Antibody recognition of 50S ribosomal protein L7 from Lactobacillus

A site that mixes greasy side chains with charged ones poses a double problem: a partner must bury the hydrocarbon while compensating any polar group that it strips of water. The site studied here, on 50S ribosomal protein L7 from Lactobacillus, was of this kind. A loop ran from hydrophobic residues directly into acidic ones, flanked by helices bearing amides and charges of both signs.

The target sequence was: MHNRKKIINFLGLIQRAGKIVSGTDLVVSSIKTGKVKLVIIASDLSKATRQEIEALAQKKGLPIIDEFSELEISQAIGKTRKVLAVSDLGFSKAIQKKLNEGV

The starting binder was an antibody Fv: VH: EVQLLESGGRLVQPGGSLTLSCAASGFDISNFSLSWLRQAPGKGLEWVSGIINYLDSTYYAASVKGRFTISRDNSKNTLYLQMNSLTADDTAVYYCAKVSLFVRDLGNFDYWGQGTLVTVSS VL: DIQMTQSPSTLSASVGDRVNITCRASQSIGNNLAWYQQKPGKAPKFLMYKASRLATGVPSRFSGSGSGTEFTLTISSLQPDDFATYYCQHSNPKPITFGQGTKVEIK

Backbone model:
């Protein structure tokens, strides 16, 4: 659990590097064009929106992280957001590594 | 749609070698951890080997370590298992499998191929 | 290594029965438990993860419970399609291990 702060800070780094797409509409369009390497959805996302994103990610075979609340995601990138995408494979691997650290 | 298709299983003699292939479609294998699993006739499931996508690393069950090598070719979207020094205990249907969409653990295998039979017999 | 022990090994049941399958881990695994369904001659099918979360497309008659070392898969009203072998599996920590399987067959 101490890793949550490290992951939130790392999302901020990825955002500053220009490798985060944020907002439901932009993420959906980015998934469809094949530019996405990882999807991040708020743990408290509405059922309807979650189902839409999950179906699209399933169709495109994309991994999902759903461990963080809308509040935590929004704090990480400095914007009120509930859906993110990572567009860079290296950052995608790095955040997955951090999520599973200590396991 | 996600699909995995194993090939290369056949009859081999003890001490022989064999390479299995797993062609993936409907997803980019570079985005996921992947594994080989096996099931001896009439027996349960056994995990054999895996690639951890986010560590760029491979890992093996003790029963195959040093004899088997897992690898992938991202440009062909294909996973491989090189099997050396085969024994009768390696006779099984071999499956390749993809770790699920929800990134947490290395072993939530949401899609499996149909399997390929390897028989090690004199 | 963590040993996964399933009980019973074989279960005879009729359509409509409530079925419970138990899986026990030799050490605590939190909720890091998956269930698979396998029919003869077919690949395993992903059924459940995180002990209680249904995989996509799995009927609601399937449910799961437990944490730590003791886990249960429940089928609330057995259907003809549910006669199969069920495996539990942990993935944390490594290595990945499966239970020995529970065969659910027609009484």
């Amino acid at each position: 659990m101490h890793n949550r702060k490290k992951i939130i800070n790392f999302l901020g780094l990825i955002q500053r590097a220009g490798k985060i797409v944020s907002g439901t509409d932009l993420v959906v369009s980015s998934i469809k064009t094949g530019k996405v390497k990882l999807v991040i959805i708020a743990s408290d996302l509405s059922k309807a929106t979650r189902q839409e994103i999950e179906a699209l990610a399933q169709k495109k075979g994309l991994p999902i992280i759903d461990e963080f609340s809308e509040l935590e995601i929004s704090q990480a990138i400095g914007k009120t957001r509930k859906v993110l995408a990572v567009s860079d494979l290296g950052f995608s691997k790095a955040i997955q590594k951090k999520l599973n650290e200590g396991v | 749609e996600v699909q995995l298709l194993e090939s290369g299983g056949r009859l081999v003699q003890p001490g022989g070698s064999l390479t299995l292939s797993c062609a993936a479609s409907g997803f980019d294998i570079s985005n996921f951890s992947l594994s080989w699993l096996r099931q001896a006739p009439g027996k349960g499931l056994e995990w054999v080997s895996g690639i951890i996508n986010y560590l760029d690393s491979t890992y093996y069950a003790a029963s195959v370590k040093g004899r088997f090598t897992i690898s992938r070719d991202n440009s062909k979207n294909t996973l491989y298992l090189q099997m050396n020094s085969l024994t009768a205990d390696d006779t099984a249907v071999y499956y390749c499998a993809k770790v699920s969409l929800f990134v947490r653990d290395l072993g939530n295998f949401d899609y499996w191929g149909q399997g390929t039979l390897v028989t090690v017999s004199s | 290594d963590i040993q996964m022990t399933q009980s019973p090994s074989t279960l005879s049941a009729s359509v409509g029965d409530r079925v419970n399958i138990t899986c026990r881990a030799s050490q605590s695994i939190g909720n890091n438990l998956a269930w698979y369904q396998q029919k003869p001659g077919k690949a395993p099918k992903f059924l459940m993860y995180k002990a209680s979360r249904l995989a996509t497309g799995v009927p609601s008659r399937f449910s799961g419970s437990g944490s730590g070392t003791e886990f249960t898969l429940t089928i609330s009203s057995l259907q003809p399609d549910d006669f199969a072998t069920y495996y539990c599996q942990h993935s944390n920590p490594k290595p990945i291990t499966f239970g020995q399987g529970t065969k659910v067959e027609i009484k």

All structures and effects on binding were computed rather than measured, and they may be mistaken. Residues are numbered sequentially along each chain, not by an antibody scheme, and those of the binder are marked heavy or light.

At the start, the third heavy loop lay along the target loop, with heavy L101 and V103 hydrogen bonded, backbone to backbone, to target I64. Heavy F102 rested on target E54, I64 and D66, while heavy R104 formed a salt bridge with target E67. Each step mutated the best design so far, the incumbent.

The first step concerned heavy Y54E and D105L, and predicted binding worsened. The tyrosine had lain against target K93, Q96, K97 and N100, whereas the aspartate had no steady partner. The mutant could not be placed reliably on the target, so its contacts offered no explanation.

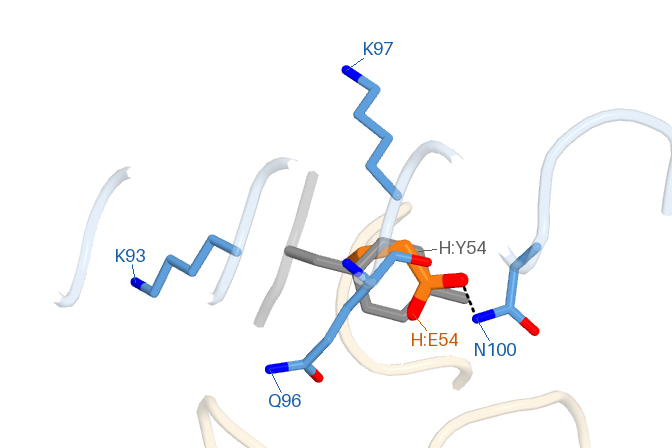
Heavy Y54E beside target K93, Q96, K97 and N100, with the old side chain gray, the new one orange and target residues blue. The close-ups each come from a single predicted structure, whose polar contacts are dashed; the description keeps to bonds found in a majority of the models.

When the binder acquired heavy N53D, the complex was predicted to be less stable. The asparagine had grazed target K93 and Q96; the aspartate only grazed K93 and formed no salt bridge. Neighbouring heavy Y54 lost its packing on that lysine, and contacts with target L62 and Q58 also went. The new charge may have paid for shedding water without gaining a partner.

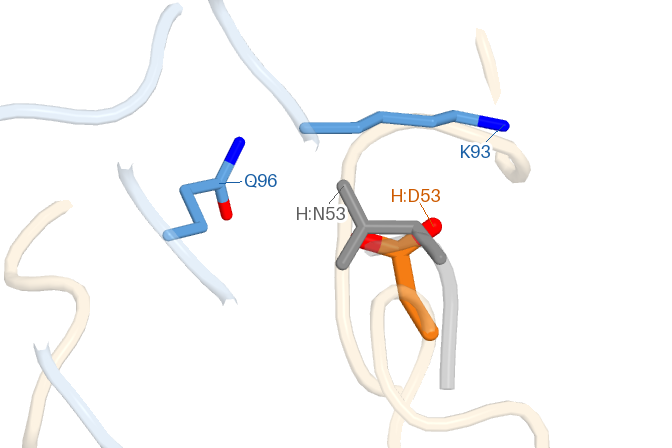
Heavy N53D with target K93 and Q96.

Against the incumbent, heavy L101Q and F102V were predicted to leave a poorer binder. The glutamine kept the leucine's contacts with target Q58 and I64 and hydrogen bonded to the backbone of E54, but gave up A57 and L62. The valine scarcely reached target E54, I64 and D66, which the ring had covered. Lost nonpolar packing at either position was a plausible cause.

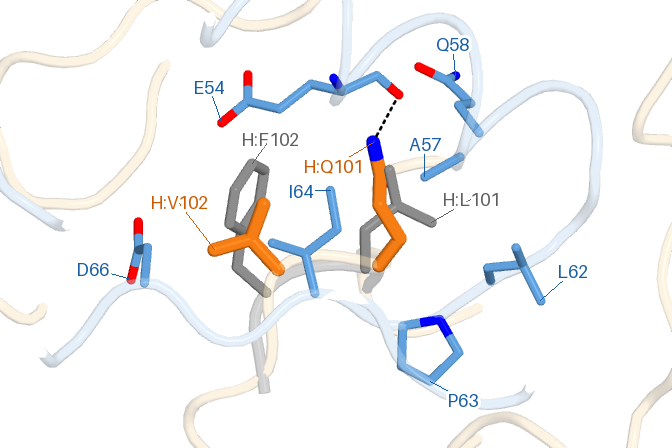
Heavy L101Q and F102V with target E54, A57, Q58, L62, I64 and D66.

The next step looked at heavy L101G, and the prediction was reduced binding. The backbone bond to target I64 survived, but packing on A57, Q58, L62 and I64 vanished, as did the hydrogen bond from heavy Y111 to target Q58. Backbone pairing apparently needed the support of a side chain, and glycine may also have loosened the loop.

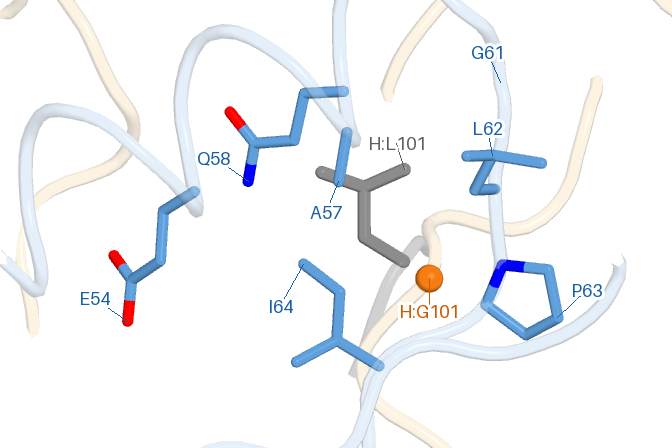
Heavy L101G with target A57, Q58, L62 and I64.

The computed consequence of heavy L55W and Y111H was weaker binding. Histidine preserved the tyrosine's hydrogen bond and packing with target Q58. Tryptophan, however, merely brushed target N100, where leucine had packed on K97, and heavy Y54 also lost that lysine. The contacts pointed toward the tryptophan, although it was not tested alone.

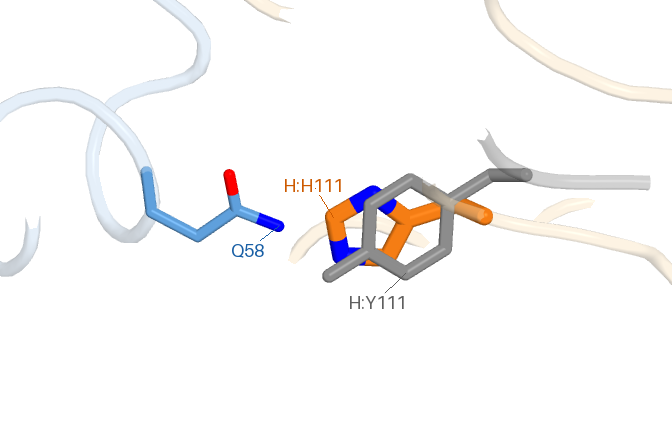
Heavy Y111H with target Q58.

With heavy F32W and Y111L in place, the complex was expected to be less stable. The phenylalanine had covered target G61, L62 and P63, yet the larger tryptophan kept only G61. The leucine, lacking a hydroxyl, made no steady contact in place of the tyrosine's bond to target Q58. The starting design remained the incumbent.

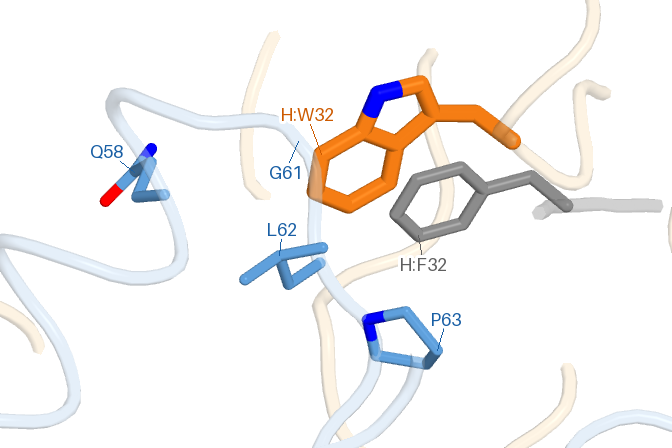
Heavy F32W with target Q58, G61, L62 and P63.

Relative to that design, light K94F was predicted to give a far better binder, and it was carried forward. Neither side chain touched the target steadily, so the effect seemed indirect. The backbone of heavy V103 gained a hydrogen bond to target N100, heavy R104 bonded to the same residue, and heavy L106 packed on target V103. In exchange, heavy R104 lost its salt bridge with target E67, and heavy F32 and Y54 released target L62 and K93, respectively. Replacing a charge with a ring may have reseated the antibody against the target's C-terminal end.

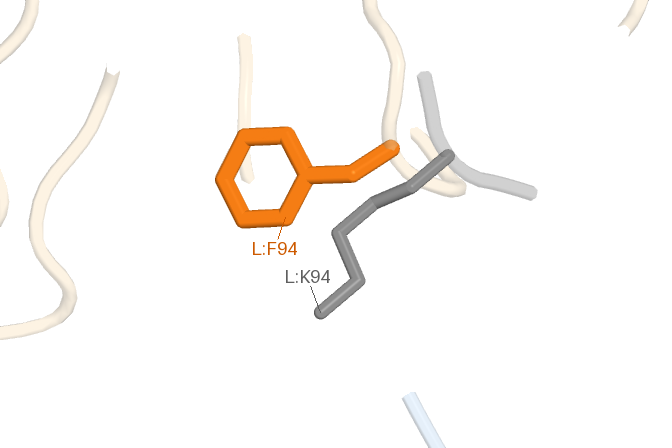
Light K94F, with the old binder laid onto the new pose and no target residue near enough to draw.

Heavy S100L and light P93S were examined next, and the prediction was greatly reduced binding. Neither position had a steady target contact before or after. Elsewhere, heavy V103 and R104 lost their bonds to target N100, and light K50 lost a salt bridge with target E67. New contacts from heavy N53 and Y54 to target Q96 and K93 apparently did not compensate.

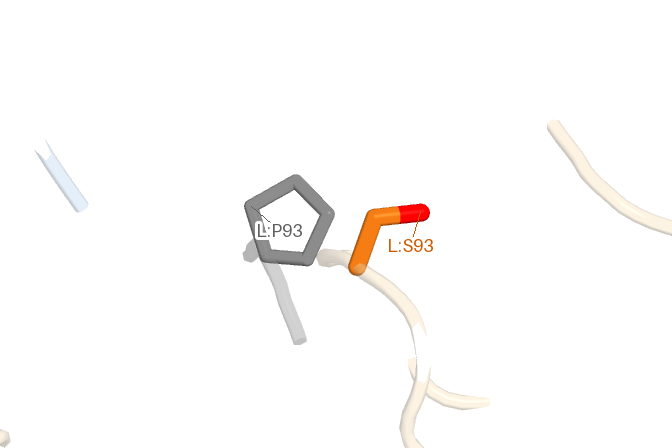
Light P93S, with no target residue near enough to draw.

For heavy V99L and N108A, the modelled consequence was much weaker binding. These positions also lacked steady target contacts in either form, yet the bonds from heavy V103 and R104 to target N100 disappeared, along with the packing of heavy L106 on target V103. One or both original residues probably helped to hold the loop in shape.

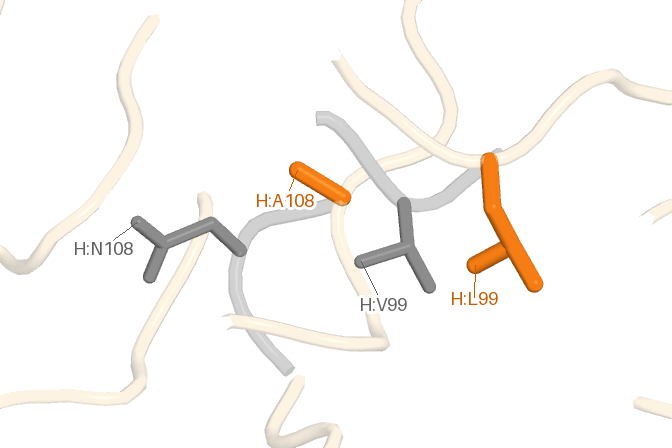
Heavy V99L and N108A, with no target residue within drawing range.

Given heavy Y111F and light R53H, the complex was predicted to be about as stable as before, and the incumbent stayed. Heavy Y111 by now only skimmed target Q58, as did its replacement. The histidine gave up the arginine's salt bridge with target D66 but also escaped the like charge of target R50, so the two changes may have cancelled.

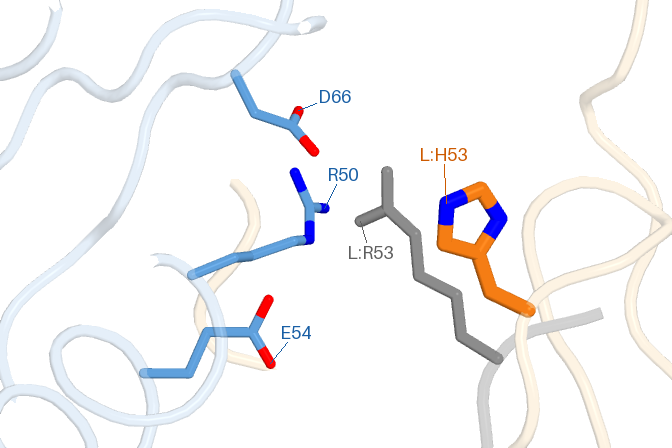
Light R53H with target R50, E54 and D66.

Against the incumbent, heavy S100L alone was predicted to leave a far poorer binder. The position again made no steady contact. Heavy R104 regained target E67 but lost N100, light K50 lost its bridge to target E67, and heavy L101 left target A57. The leucine therefore did harm without light P93S, perhaps because its bulk displaced the loop.

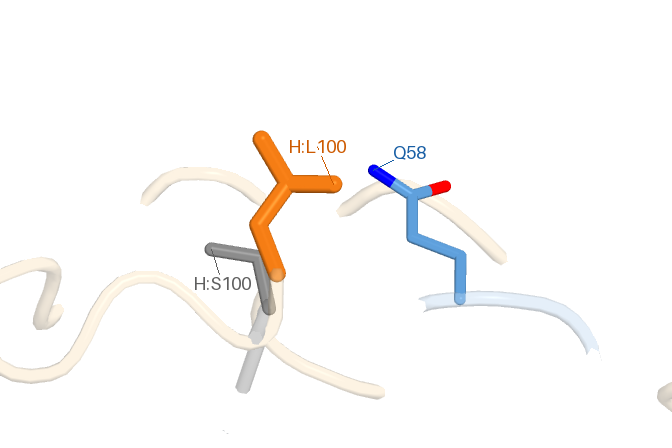
Heavy S100L with target Q58.

The following step looked at heavy D110N, and the prediction was essentially unchanged binding. Acid and amide alike made only glancing contact with target Q58, which suggested that this peripheral charge mattered little. The mutation was not kept.

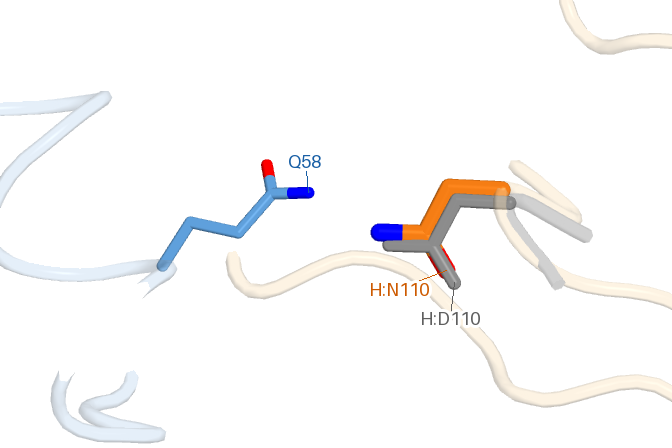
Heavy D110N with target Q58.

Next came heavy N31K and light N32L, with which predicted binding improved, and both entered the incumbent. The lysine just reached target K60 and G61, where the asparagine had made no steady contact. Light position 32 had no steady partner in either form, and heavy L101 exchanged packing on target A57 for P63. These small shifts did not explain the gain or assign it to either mutation.

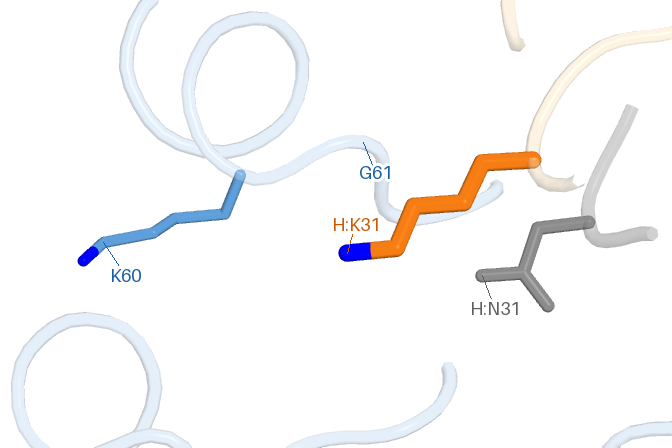
Heavy N31K with target K60 and G61.

Once the binder acquired heavy F102K and V103I, the complex was predicted to be far less stable. The local contacts looked favourable: lysine kept the ring's packing partners and added salt bridges to target E54 and D66, while isoleucine reproduced the valine's contacts. Elsewhere, heavy R104 lost its bond to target N100, and light R53 its packing on target R50. The salt bridges may not have repaid the cost of burying charge, or the extra methyl group may have crowded a snug site.

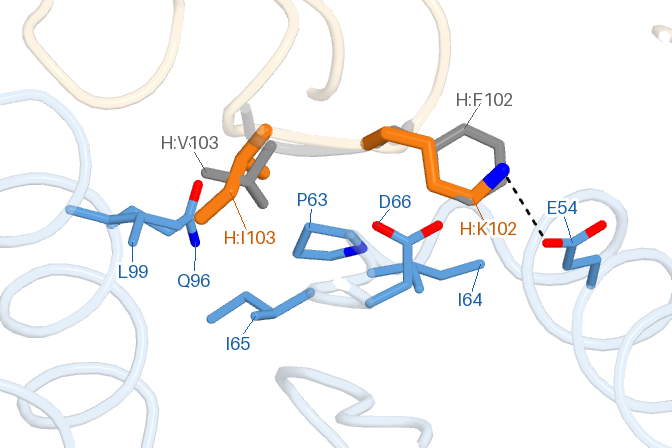
Heavy F102K and V103I with target E54, P63, I64, I65, D66, Q96 and L99.

Compared with the incumbent, heavy F102Y and light P93S were predicted to make a better binder, and both were retained. Tyrosine preserved the aromatic packing on target E54, I64 and D66 and added a hydrogen bond to E54, engaging the acid without introducing a charge. The serine packed on target V103, where proline had made no steady contact. Either could have supplied the gain, which came even though heavy D105 now lay near the like charges of target D66 and E67.

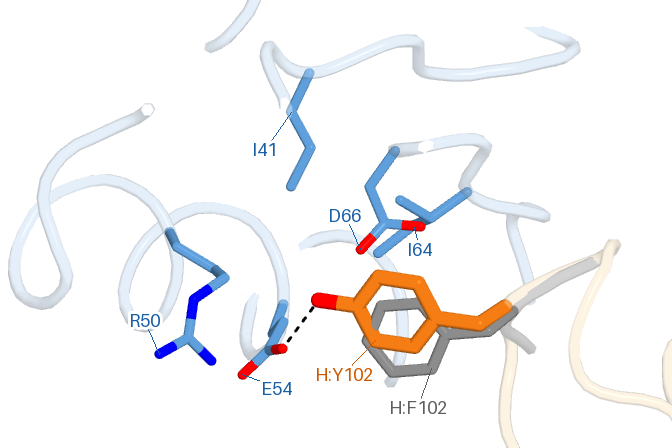
Heavy F102Y with target I41, R50, E54, I64 and D66.

Heavy Y54N and L101F were then examined; the prediction was little change in binding, and neither was kept. The asparagine packed on and hydrogen bonded to target Q96, but surrendered the tyrosine's contacts with K97 and N100. The phenylalanine held target A57, Q58 and I64 while trading G61 for E54. Heavy R104 lost its bond to target N100, possibly offset by heavy L55 packing there and heavy K98 bonding to target Q58.

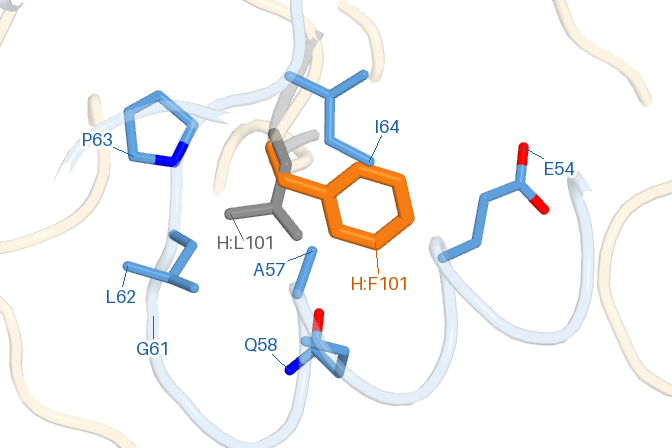
Heavy L101F with target E54, A57, Q58, G61 and I64.

When heavy L101F was paired instead with light Y49F, predicted binding held, and the incumbent stood. The heavy-chain ring made the same contacts as in the preceding step. Removing the light-chain hydroxyl abolished hydrogen bonds to target R50 and E54, which were either worth little or balanced by the new packing. Heavy R104 again lost its bond to target N100, so that loss alone was unlikely to explain the earlier large setbacks.

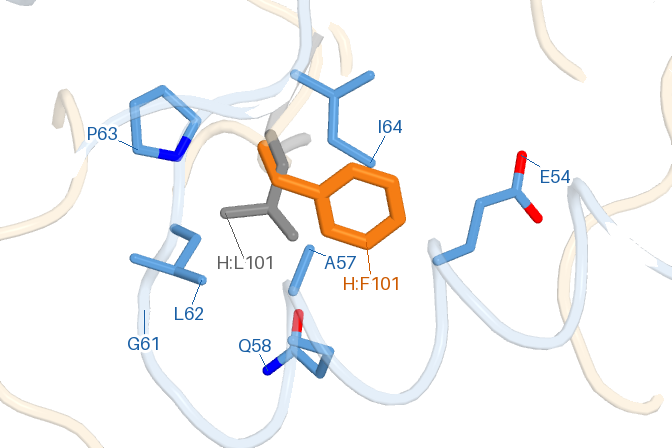
Heavy L101F amid target E54, A57, Q58 and the loop from G61 to I64.

With heavy D105N and L106I, the complex was expected to be far less stable. The asparagine removed the apparent repulsion from target D66 and E67 and lightly touched N100, and the isoleucine still packed on target V103. However, heavy Y54 and L55 came off target K97, the former gaining packing on N100, and heavy V103 lost target P63. The local contacts did not account for so large a loss; the aspartate, or the leucine's shape, may have supported the loop's conformation.

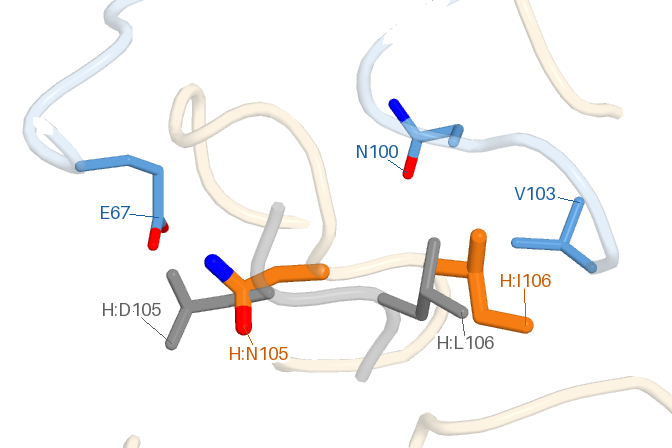
Heavy D105N and L106I with target E67, N100 and V103.

The best design overall carried heavy N31K and F102Y with light N32L, P93S and K94F. It was predicted to bind far better than the starting antibody, and its interface was modelled with confidence.

Its sequence was: VH: EVQLLESGGRLVQPGGSLTLSCAASGFDISKFSLSWLRQAPGKGLEWVSGIINYLDSTYYAASVKGRFTISRDNSKNTLYLQMNSLTADDTAVYYCAKVSLYVRDLGNFDYWGQGTLVTVSS VL: DIQMTQSPSTLSASVGDRVNITCRASQSIGNLLAWYQQKPGKAPKFLMYKASRLATGVPSRFSGSGSGTEFTLTISSLQPDDFATYYCQHSNSFPITFGQGTKVEIK

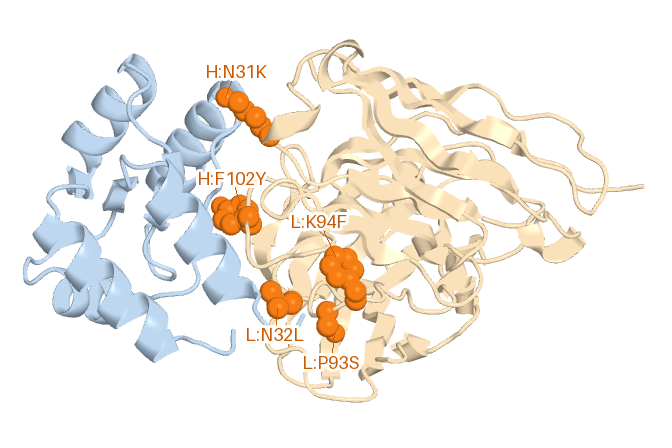
The whole final complex, with the target pale blue, the binder pale orange and side chains that differ from the start as orange spheres.

The predictions favoured an interface built around the third heavy loop, paired through its backbone with target I64. Heavy position 101 called for a substantial nonpolar side chain against target A57, Q58 and I64, with leucine retained and phenylalanine apparently tolerated. Heavy position 102 was best served by an aromatic ring, with tyrosine also bonding to target E54. Heavy V103 fitted against target P63, I65, Q96 and L99, and joined heavy R104 and Y54 in bonding to target N100.

Around this core, the favoured design placed heavy L106, light S93 and light F94 against target V103, with the phenylalanine now also paired to its backbone. Heavy Y54 and L55 covered target K97, and the positive charges of light K50 and R53 met the acidic patch of target D66 and E67.

The predictions disfavoured removing the side chain at heavy 101, placing an acid at heavy 53 and putting leucine at heavy 100. Paired mutations also counselled caution with valine or lysine at heavy 102, and with changes at heavy 99, 105, 106 and 108. Adding a salt bridge or relieving a repulsion did not guarantee better predicted binding; preserving the loop's packing, and the residues that probably shaped it, appeared to matter more.